# Side-chain choices in a minibinder against UPF0235 protein Meso_3232

The target is Meso_3232, a UPF0235 family protein from Alphaproteobacteria, and the binder is a helical miniprotein of 73 residues.

Target sequence: MPPSSWSRRSKNGIEIFVRLTPKSSSDAIEGVTEGPDGQAFLKARVRAIPEAGKANEALERLLASALGVPRRDVAVSSGAASRRKTVSITGDAAPLIASLDTIAEKRQGGGASAET

Starting binder: SNMTYDEIIAALDVKVRALHEHRPSPEEIRAIAQQAINITVDALESGEIDEEDYDWVIEFLRELERKKLREAQ

Structure prediction before any mutation:
Amino acid sequence: MPPSSWSRRSKNGIEIFVRLTPKSSSDAIEGVTEGPDGQAFLKARVRAIPEAGKANEALERLLASALGVPRRDVAVSSGAASRRKTVSITGDAAPLIASLDTIAEKRQGGGASAET
Amino acid sequence: SNMTYDEIIAALDVKVRALHEHRPSPEEIRAIAQQAINITVDALESGEIDEEDYDWVIEFLRELERKKLREAQ
């Protein structure tokens, strides 16, 4: 099942829509949520503060690790100053979407901050 | 006259890119940062963002301004 409401295909890979919480106790992907306009987001939290892109860098590392892609292929492409961001991931869209489906399914229903 | 959320994000992205893509003078850095802050204040007043979004954006902009001013000196 494609996560089409919180991701889309792009020219060089995919874009995903993320809502980020900084200053958390851990770096983690928390599942999917929906905003008031119906736009879905992948929720993530990071320990980093939003200082000068520190939170953005932590998010990029978190996503690269979770998807098993090189760090250089993950970049915040929109919303650098905002909690609601677009992240560009370079690569083959079909495998990336499949990985995202797996991540979203494993994290659905979870909102706990505890690491396992 | 009020910007939508997507327009606000795009406008802020323009300002952040301006701080990164050139070597702006300290005067230019302060002006660009102030323009971005004004966009953010207007967004809060119009209800397009909430106080948590506002706090995030302001904290980000102030730290980015500090960083760029240090780099310009």

The site on the target consists mostly of loops. One stretch, S78 to K85, runs through the small residues G79, A80, A81 and S82 and ends in three basic ones, R83, R84 and K85. A second includes P50, E51, A52 and G53, and a third contributes L20, P22 and K23. The binder faces this surface with its first and third helices.

Each design is compared with the best design so far. All structures and outcomes here are computed rather than measured, with each substitution's effect inferred from a model's assessment of the interface.

## 1. D53W

Substituting D53W in the binder's third helix makes predicted binding weaker. The aspartate forms a salt bridge with target R83, whereas with tryptophan the binder cannot be placed reliably on the target. Either the lost negative charge or the added bulk could be responsible, and this design cannot separate them. D53 stays.

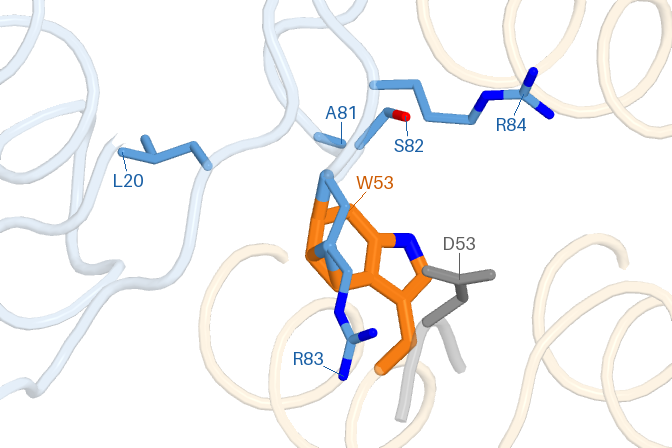
Binder substitution D53W, with the old side chain in gray, the new one in orange, and target L20, A81, S82, R83 and R84 in blue. Each close-up shows one of several predicted models, with close polar atoms joined by dashes; the text follows the consensus of the predictions, so the two can differ.

## 2. D53P

With D53P, predicted binding is also weaker than for the starting design. The charge that pairs with target R83 is again removed, and no dependable bound arrangement emerges. Proline lacks a backbone NH and tends to disturb helices, but the loss of the carboxylate is what it shares with tryptophan. The starting design remains the reference.

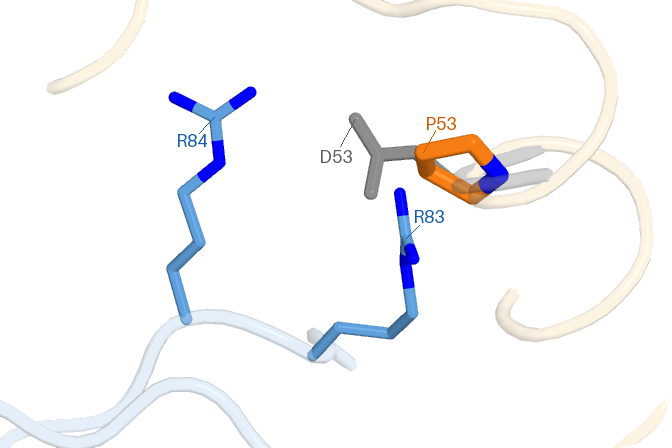
D53P superimposed on the earlier design's pose, beside target R83 and R84.

## 3. W56Y

W56Y gives much stronger predicted binding. In the third helix, tryptophan lies against target L20, P22, P50, A55, S82, R83 and K85 and hydrogen-bonds to the backbone of A81. Tyrosine keeps the contacts with P22, P50, S82 and R83, rests against A81, and makes its hydrogen bond to K85 instead.

The smaller ring no longer reaches target L20 or A55, so touching more residues is not necessarily an advantage. A plausible reading is that tyrosine fits more comfortably between the loops while its hydroxyl offers the lysine a polar partner. W56Y is carried forward.

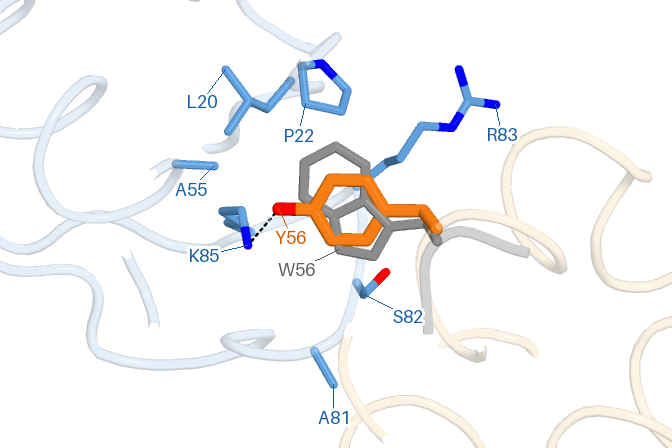
W56Y among target L20, P22, A55, A81, S82, R83 and K85.

## 4. D50E

The substitution D50E leaves predicted binding about the same. From a binder loop, D50 forms a salt bridge with target R83, while the longer glutamate only grazes that arginine. This particular bridge seems dispensable, perhaps because other acidic binder residues lie near R83. The best design so far keeps D50.

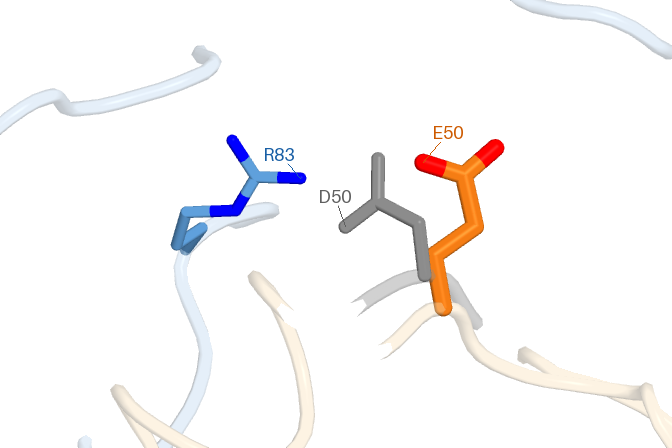
D50E next to target R83.

## 5. D13H

Predicted binding is weaker with D13H. In the first helix, D13 sits against target S78 and hydrogen-bonds both to that serine and to the backbone of G79. With histidine the binder adopts a different pose, in which residue 13 touches target E34 and P36 and hydrogen-bonds to the backbone of G35 and P36.

These new contacts come at the expense of the original arrangement, which suggests that the aspartate helps fix where the binder sits. D13 is retained.

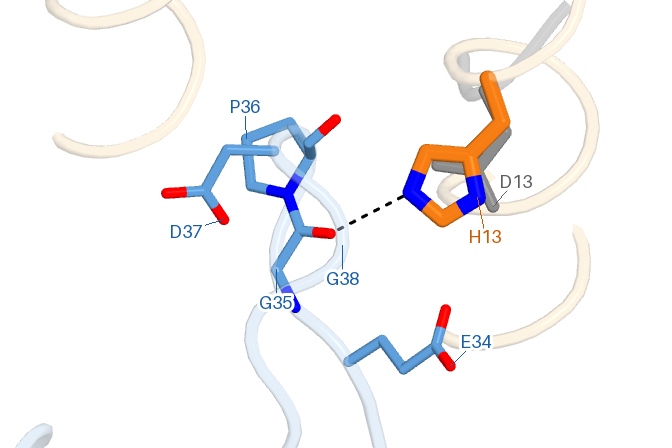
D13H with target E34, G35, P36, D37 and G38, the old binder superimposed on the new pose.

## 6. H22N

H22N makes no appreciable difference to predicted binding. The position lies in a binder loop, and neither histidine nor asparagine has a consistent contact with the target. A neutral result is reasonable for an exchange of polar residues outside the interface, and the substitution is not kept.

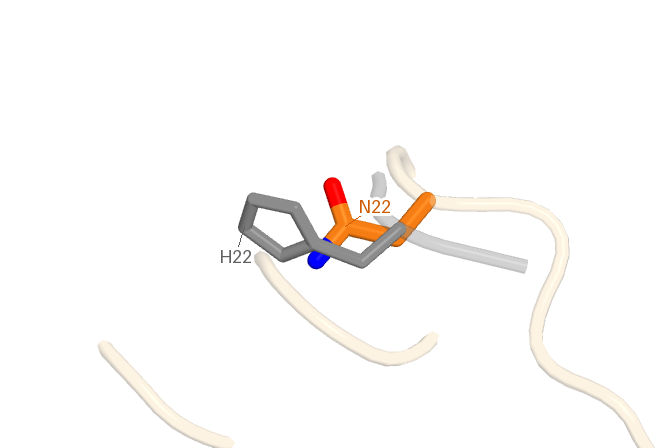
H22N, with no target residue near enough to be drawn.

## 7. V57W

V57W makes predicted binding much weaker. The valine, in the third helix, rests against target A81, and with tryptophan the binder has no well-defined placement. Alanine's short side chain lets a helix come close to the target backbone, so there is probably too little room here for an indole ring. The tryptophan is dropped.

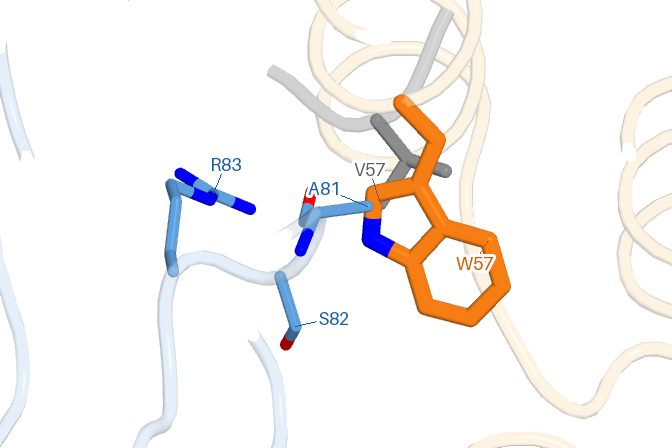
V57W beside target A81, S82 and R83.

## 8. D13A

With D13A, predicted binding is much weaker. Alanine's methyl group cannot make the aspartate's hydrogen bonds to target S78 and the G79 backbone, and the position of the binder becomes uncertain. Since alanine is well suited to helices, the missing polar contacts are a likelier cause than damage to the first helix. D13 stays.

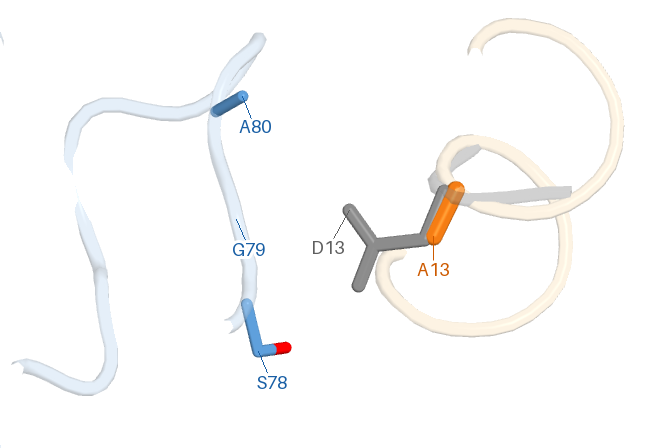
D13A overlaid on the earlier design's pose, with target S78, G79 and A80.

## 9. D13N

The D13N design also shows much weaker predicted binding. Asparagine is nearly the same size as aspartate and can form hydrogen bonds, yet it yields no trustworthy complex. It replaces a charged oxygen, an acceptor, with a neutral NH2 group, a donor. The inference is that target S78 and G79 favor the carboxylate itself, and that a similar shape is not enough. The aspartate is kept.

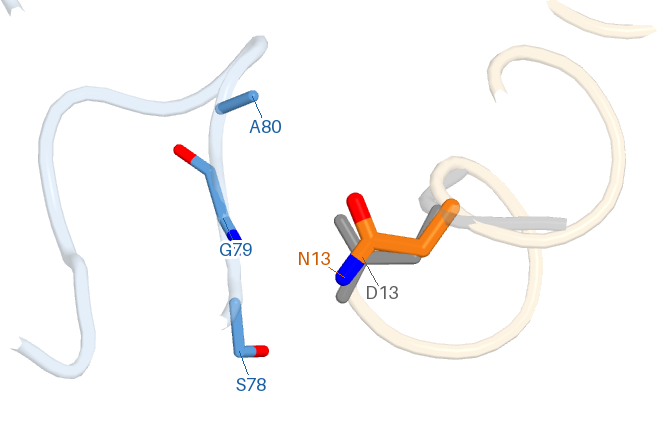
D13N overlaid on the earlier design's pose, near target S78, G79 and A80.

## 10. D53S

Predicted binding becomes much weaker with D53S. Serine cannot replace the salt bridge to target R83, and the binder again lacks a reliable placement. Because serine is small, crowding cannot explain all the results at this position. Tryptophan, proline and serine all remove the negative charge, making that the simplest common explanation. D53 remains.

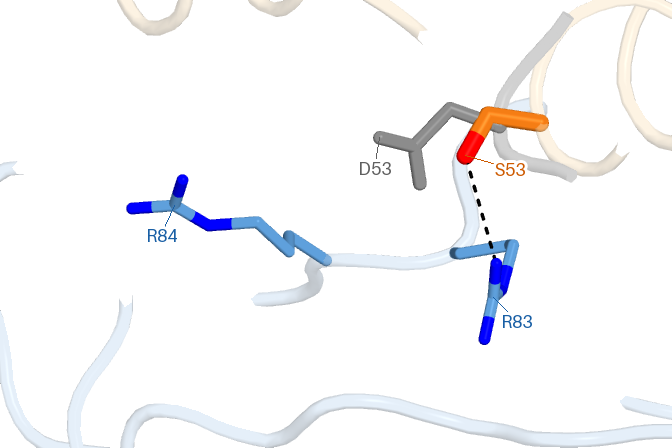
D53S alongside target R83 and R84.

## 11. V57T

V57T makes predicted binding stronger. Threonine has almost the same branched shape as valine and preserves the contact with target A81, while its hydroxyl adds a hydrogen bond to the A81 backbone.

Together with V57W, this suggests a tight space that suits a small side chain, especially one able to satisfy an exposed backbone group. The best design so far now carries W56Y/V57T.

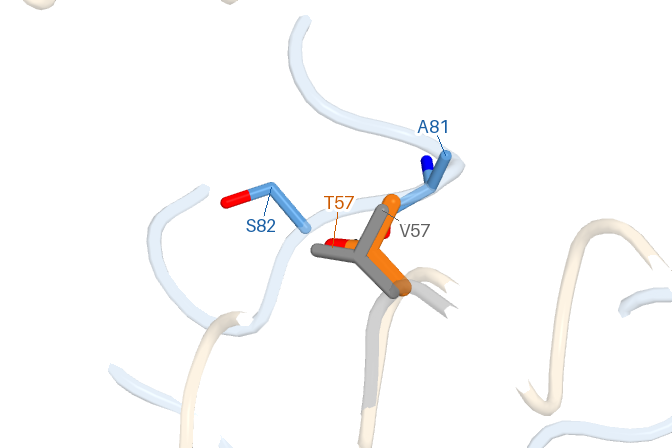
V57T beside target A81 and S82.

## 12. D13K

For D13K, predicted binding is much weaker. The hydrogen bonds to target S78 and G79 give way to a salt bridge with target E34, and the binder sits differently, as it also does with histidine. An attractive charge pair in another pose evidently does not compensate for what aspartate provides in the original one. The lysine is not adopted.

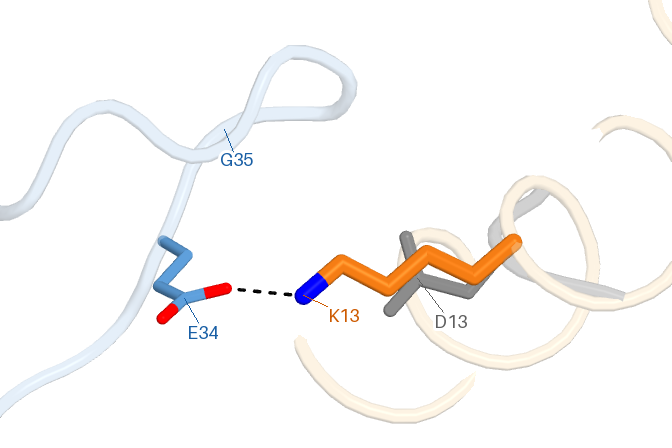
D13K with target E34 and G35, the old binder superimposed on the new pose.

## 13. E63G

Predicted binding is stronger with E63G. The glutamate in the third helix lies against target E51, bringing two negative charges together. Glycine has only a glancing contact with target E51 and A52. One helical turn away, binder F60 gains a backbone-to-backbone hydrogen bond with target A52 and close contacts with A52 and G53, relative to the W56Y/V57T design.

Removing the side chain probably relieves repulsion and lets the helix approach the loop, outweighing glycine's usual cost in a helix. Charge and size change together, so their shares are unknown. The best design so far becomes W56Y/V57T/E63G.

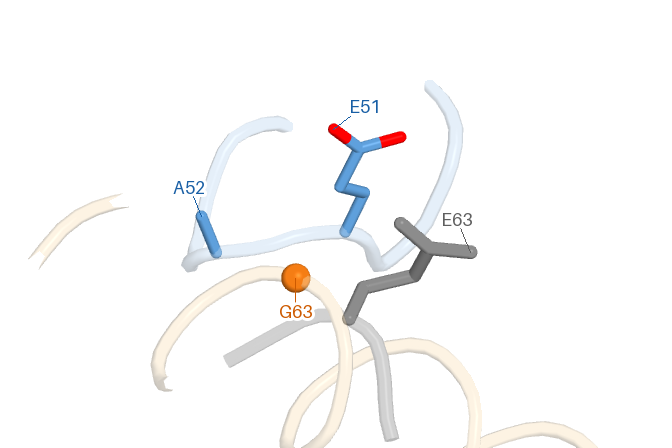
E63G opposite target E51 and A52.

## 14. E59M

E59M leaves predicted binding essentially unchanged. In the third helix, E59 forms a salt bridge with target K23 and lies along P50 and E51. Methionine loses the bridge but keeps the other contacts. Either the charge pair contributes little, or methionine's nonpolar surface makes up for it. E59 is retained.

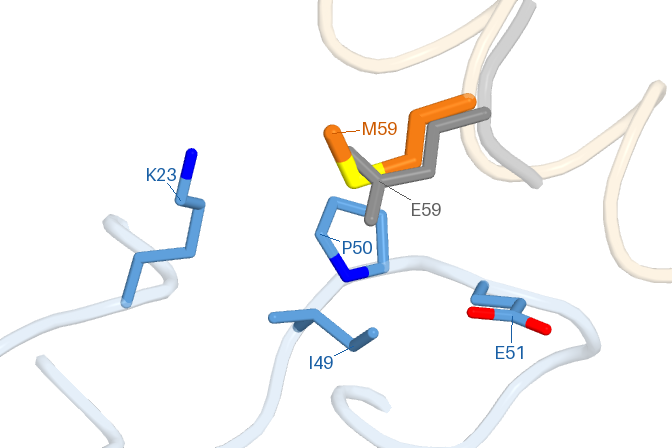
E59M with target K23, I49, P50 and E51.

## 15. R66H

With R66H, predicted binding holds about level. The arginine, late in the third helix, forms a salt bridge with target E51, whereas histidine has no persistent contact. Binder E59 also loses its contact with target E51. These interactions therefore appear to add little, as is common for charge pairs exposed to water. R66 stays.

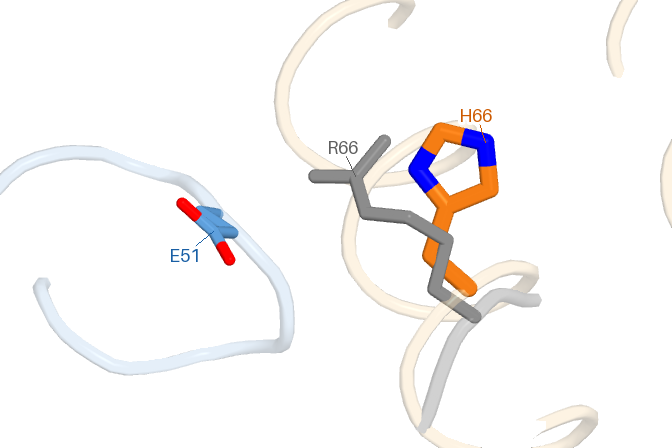
R66H near target E51.

## 16. E59D

Predicted binding is much the same with E59D. The shorter aspartate still pairs with target K23 and touches P50, but no longer reaches E51. Glutamate, methionine and aspartate thus perform alike at binder position 59. All three contact target P50, so the importance of that contact remains untested. The glutamate is kept.

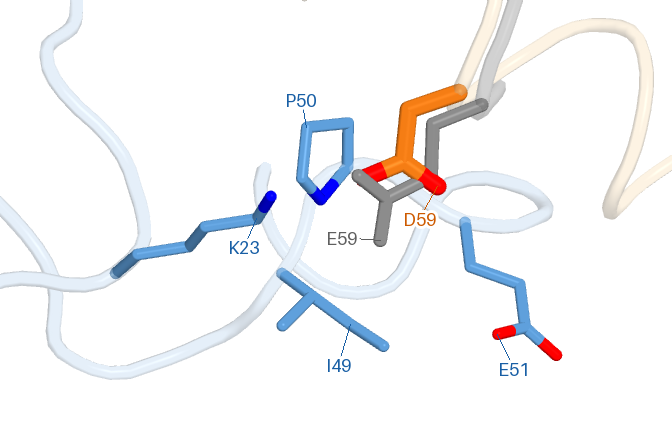
E59D with target K23, I49, P50 and E51.

## 17. E52M

E52M has little effect on predicted binding. Binder E52, early in the third helix, forms a salt bridge with target R83, and methionine lies against the same arginine without a charge. As with binder D50, the bridge can be given up at no clear cost, in contrast to D53. Acidic residues sharing one partner need not be equally important. E52 is left in place.

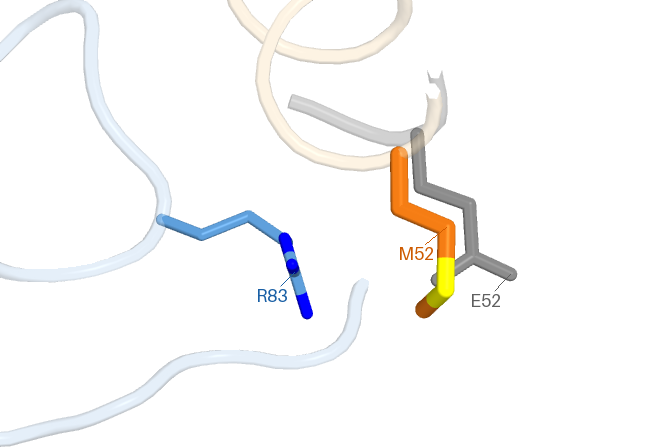
E52M next to target R83.

## 18. F60L

F60L makes predicted binding much weaker. From the third helix, phenylalanine spans two target loops, touching P50, A52 and G53 in one and A80 and A81 in the other. Leucine keeps the contacts with P50 and A81 and the backbone hydrogen bond to A52, but loses the packing against A52, G53 and A80. Binder D13 gains a hydrogen bond to the target A80 backbone, which does not offset the loss.

The broad, flat ring probably covers these small residues in a way that branched leucine cannot. F60 is retained.

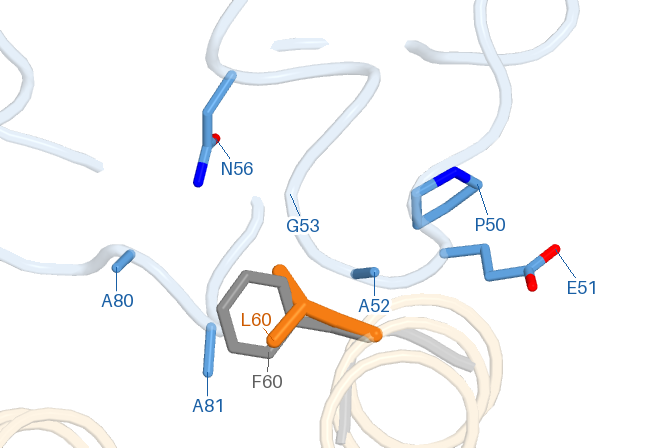
F60L among target P50, E51, A52, G53, N56, A80 and A81.

## The best design overall

The highest-ranked design carries W56Y/V57T/E63G. Its predicted binding is much stronger than that of the starting binder, and its interface is modelled with confidence.

Final binder: SNMTYDEIIAALDVKVRALHEHRPSPEEIRAIAQQAINITVDALESGEIDEEDYDYTIEFLRGLERKKLREAQ

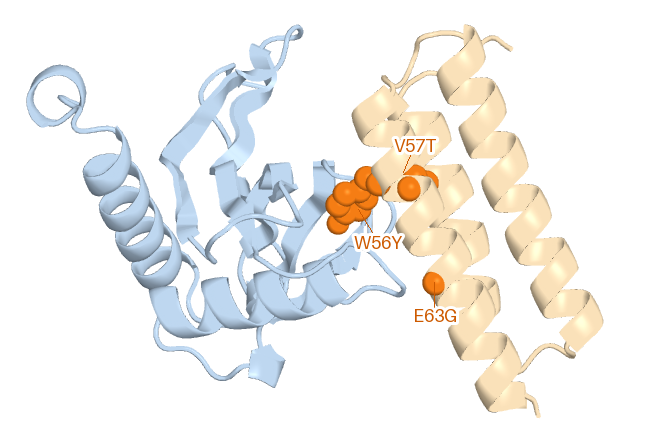
The whole final complex, with the target in pale blue, the binder in pale orange, and the side chains that differ from the start as orange spheres.

## What this target wants from a binder

The predictions favor two aromatic residues on the binder's third helix. Position 56 does better with tyrosine than tryptophan, lying against target P22, P50 and A81 to R83 and hydrogen-bonding to K85. Position 60 favors phenylalanine over leucine for spanning the two target loops. Between them, position 57 favors a small side chain, with threonine bonding to the target A81 backbone.

Two binder aspartates appear to anchor this arrangement: D13 at target S78 and G79, and D53 at target R83. Every replacement tried at either position weakens predicted binding. At binder position 63, glycine is favored over a glutamate facing target E51.

Binder positions 22, 50, 52, 59 and 66 tolerate the single substitutions tried, even where a salt bridge disappears. Binder Y5 hydrogen-bonds to target S82 and R84, and binder K67 touches target A52, but neither is varied, so their importance is unknown.

The predictions argue against removing either anchoring carboxylate, adding bulk at position 57, giving up the ring at position 60, or placing an acidic side chain at position 63.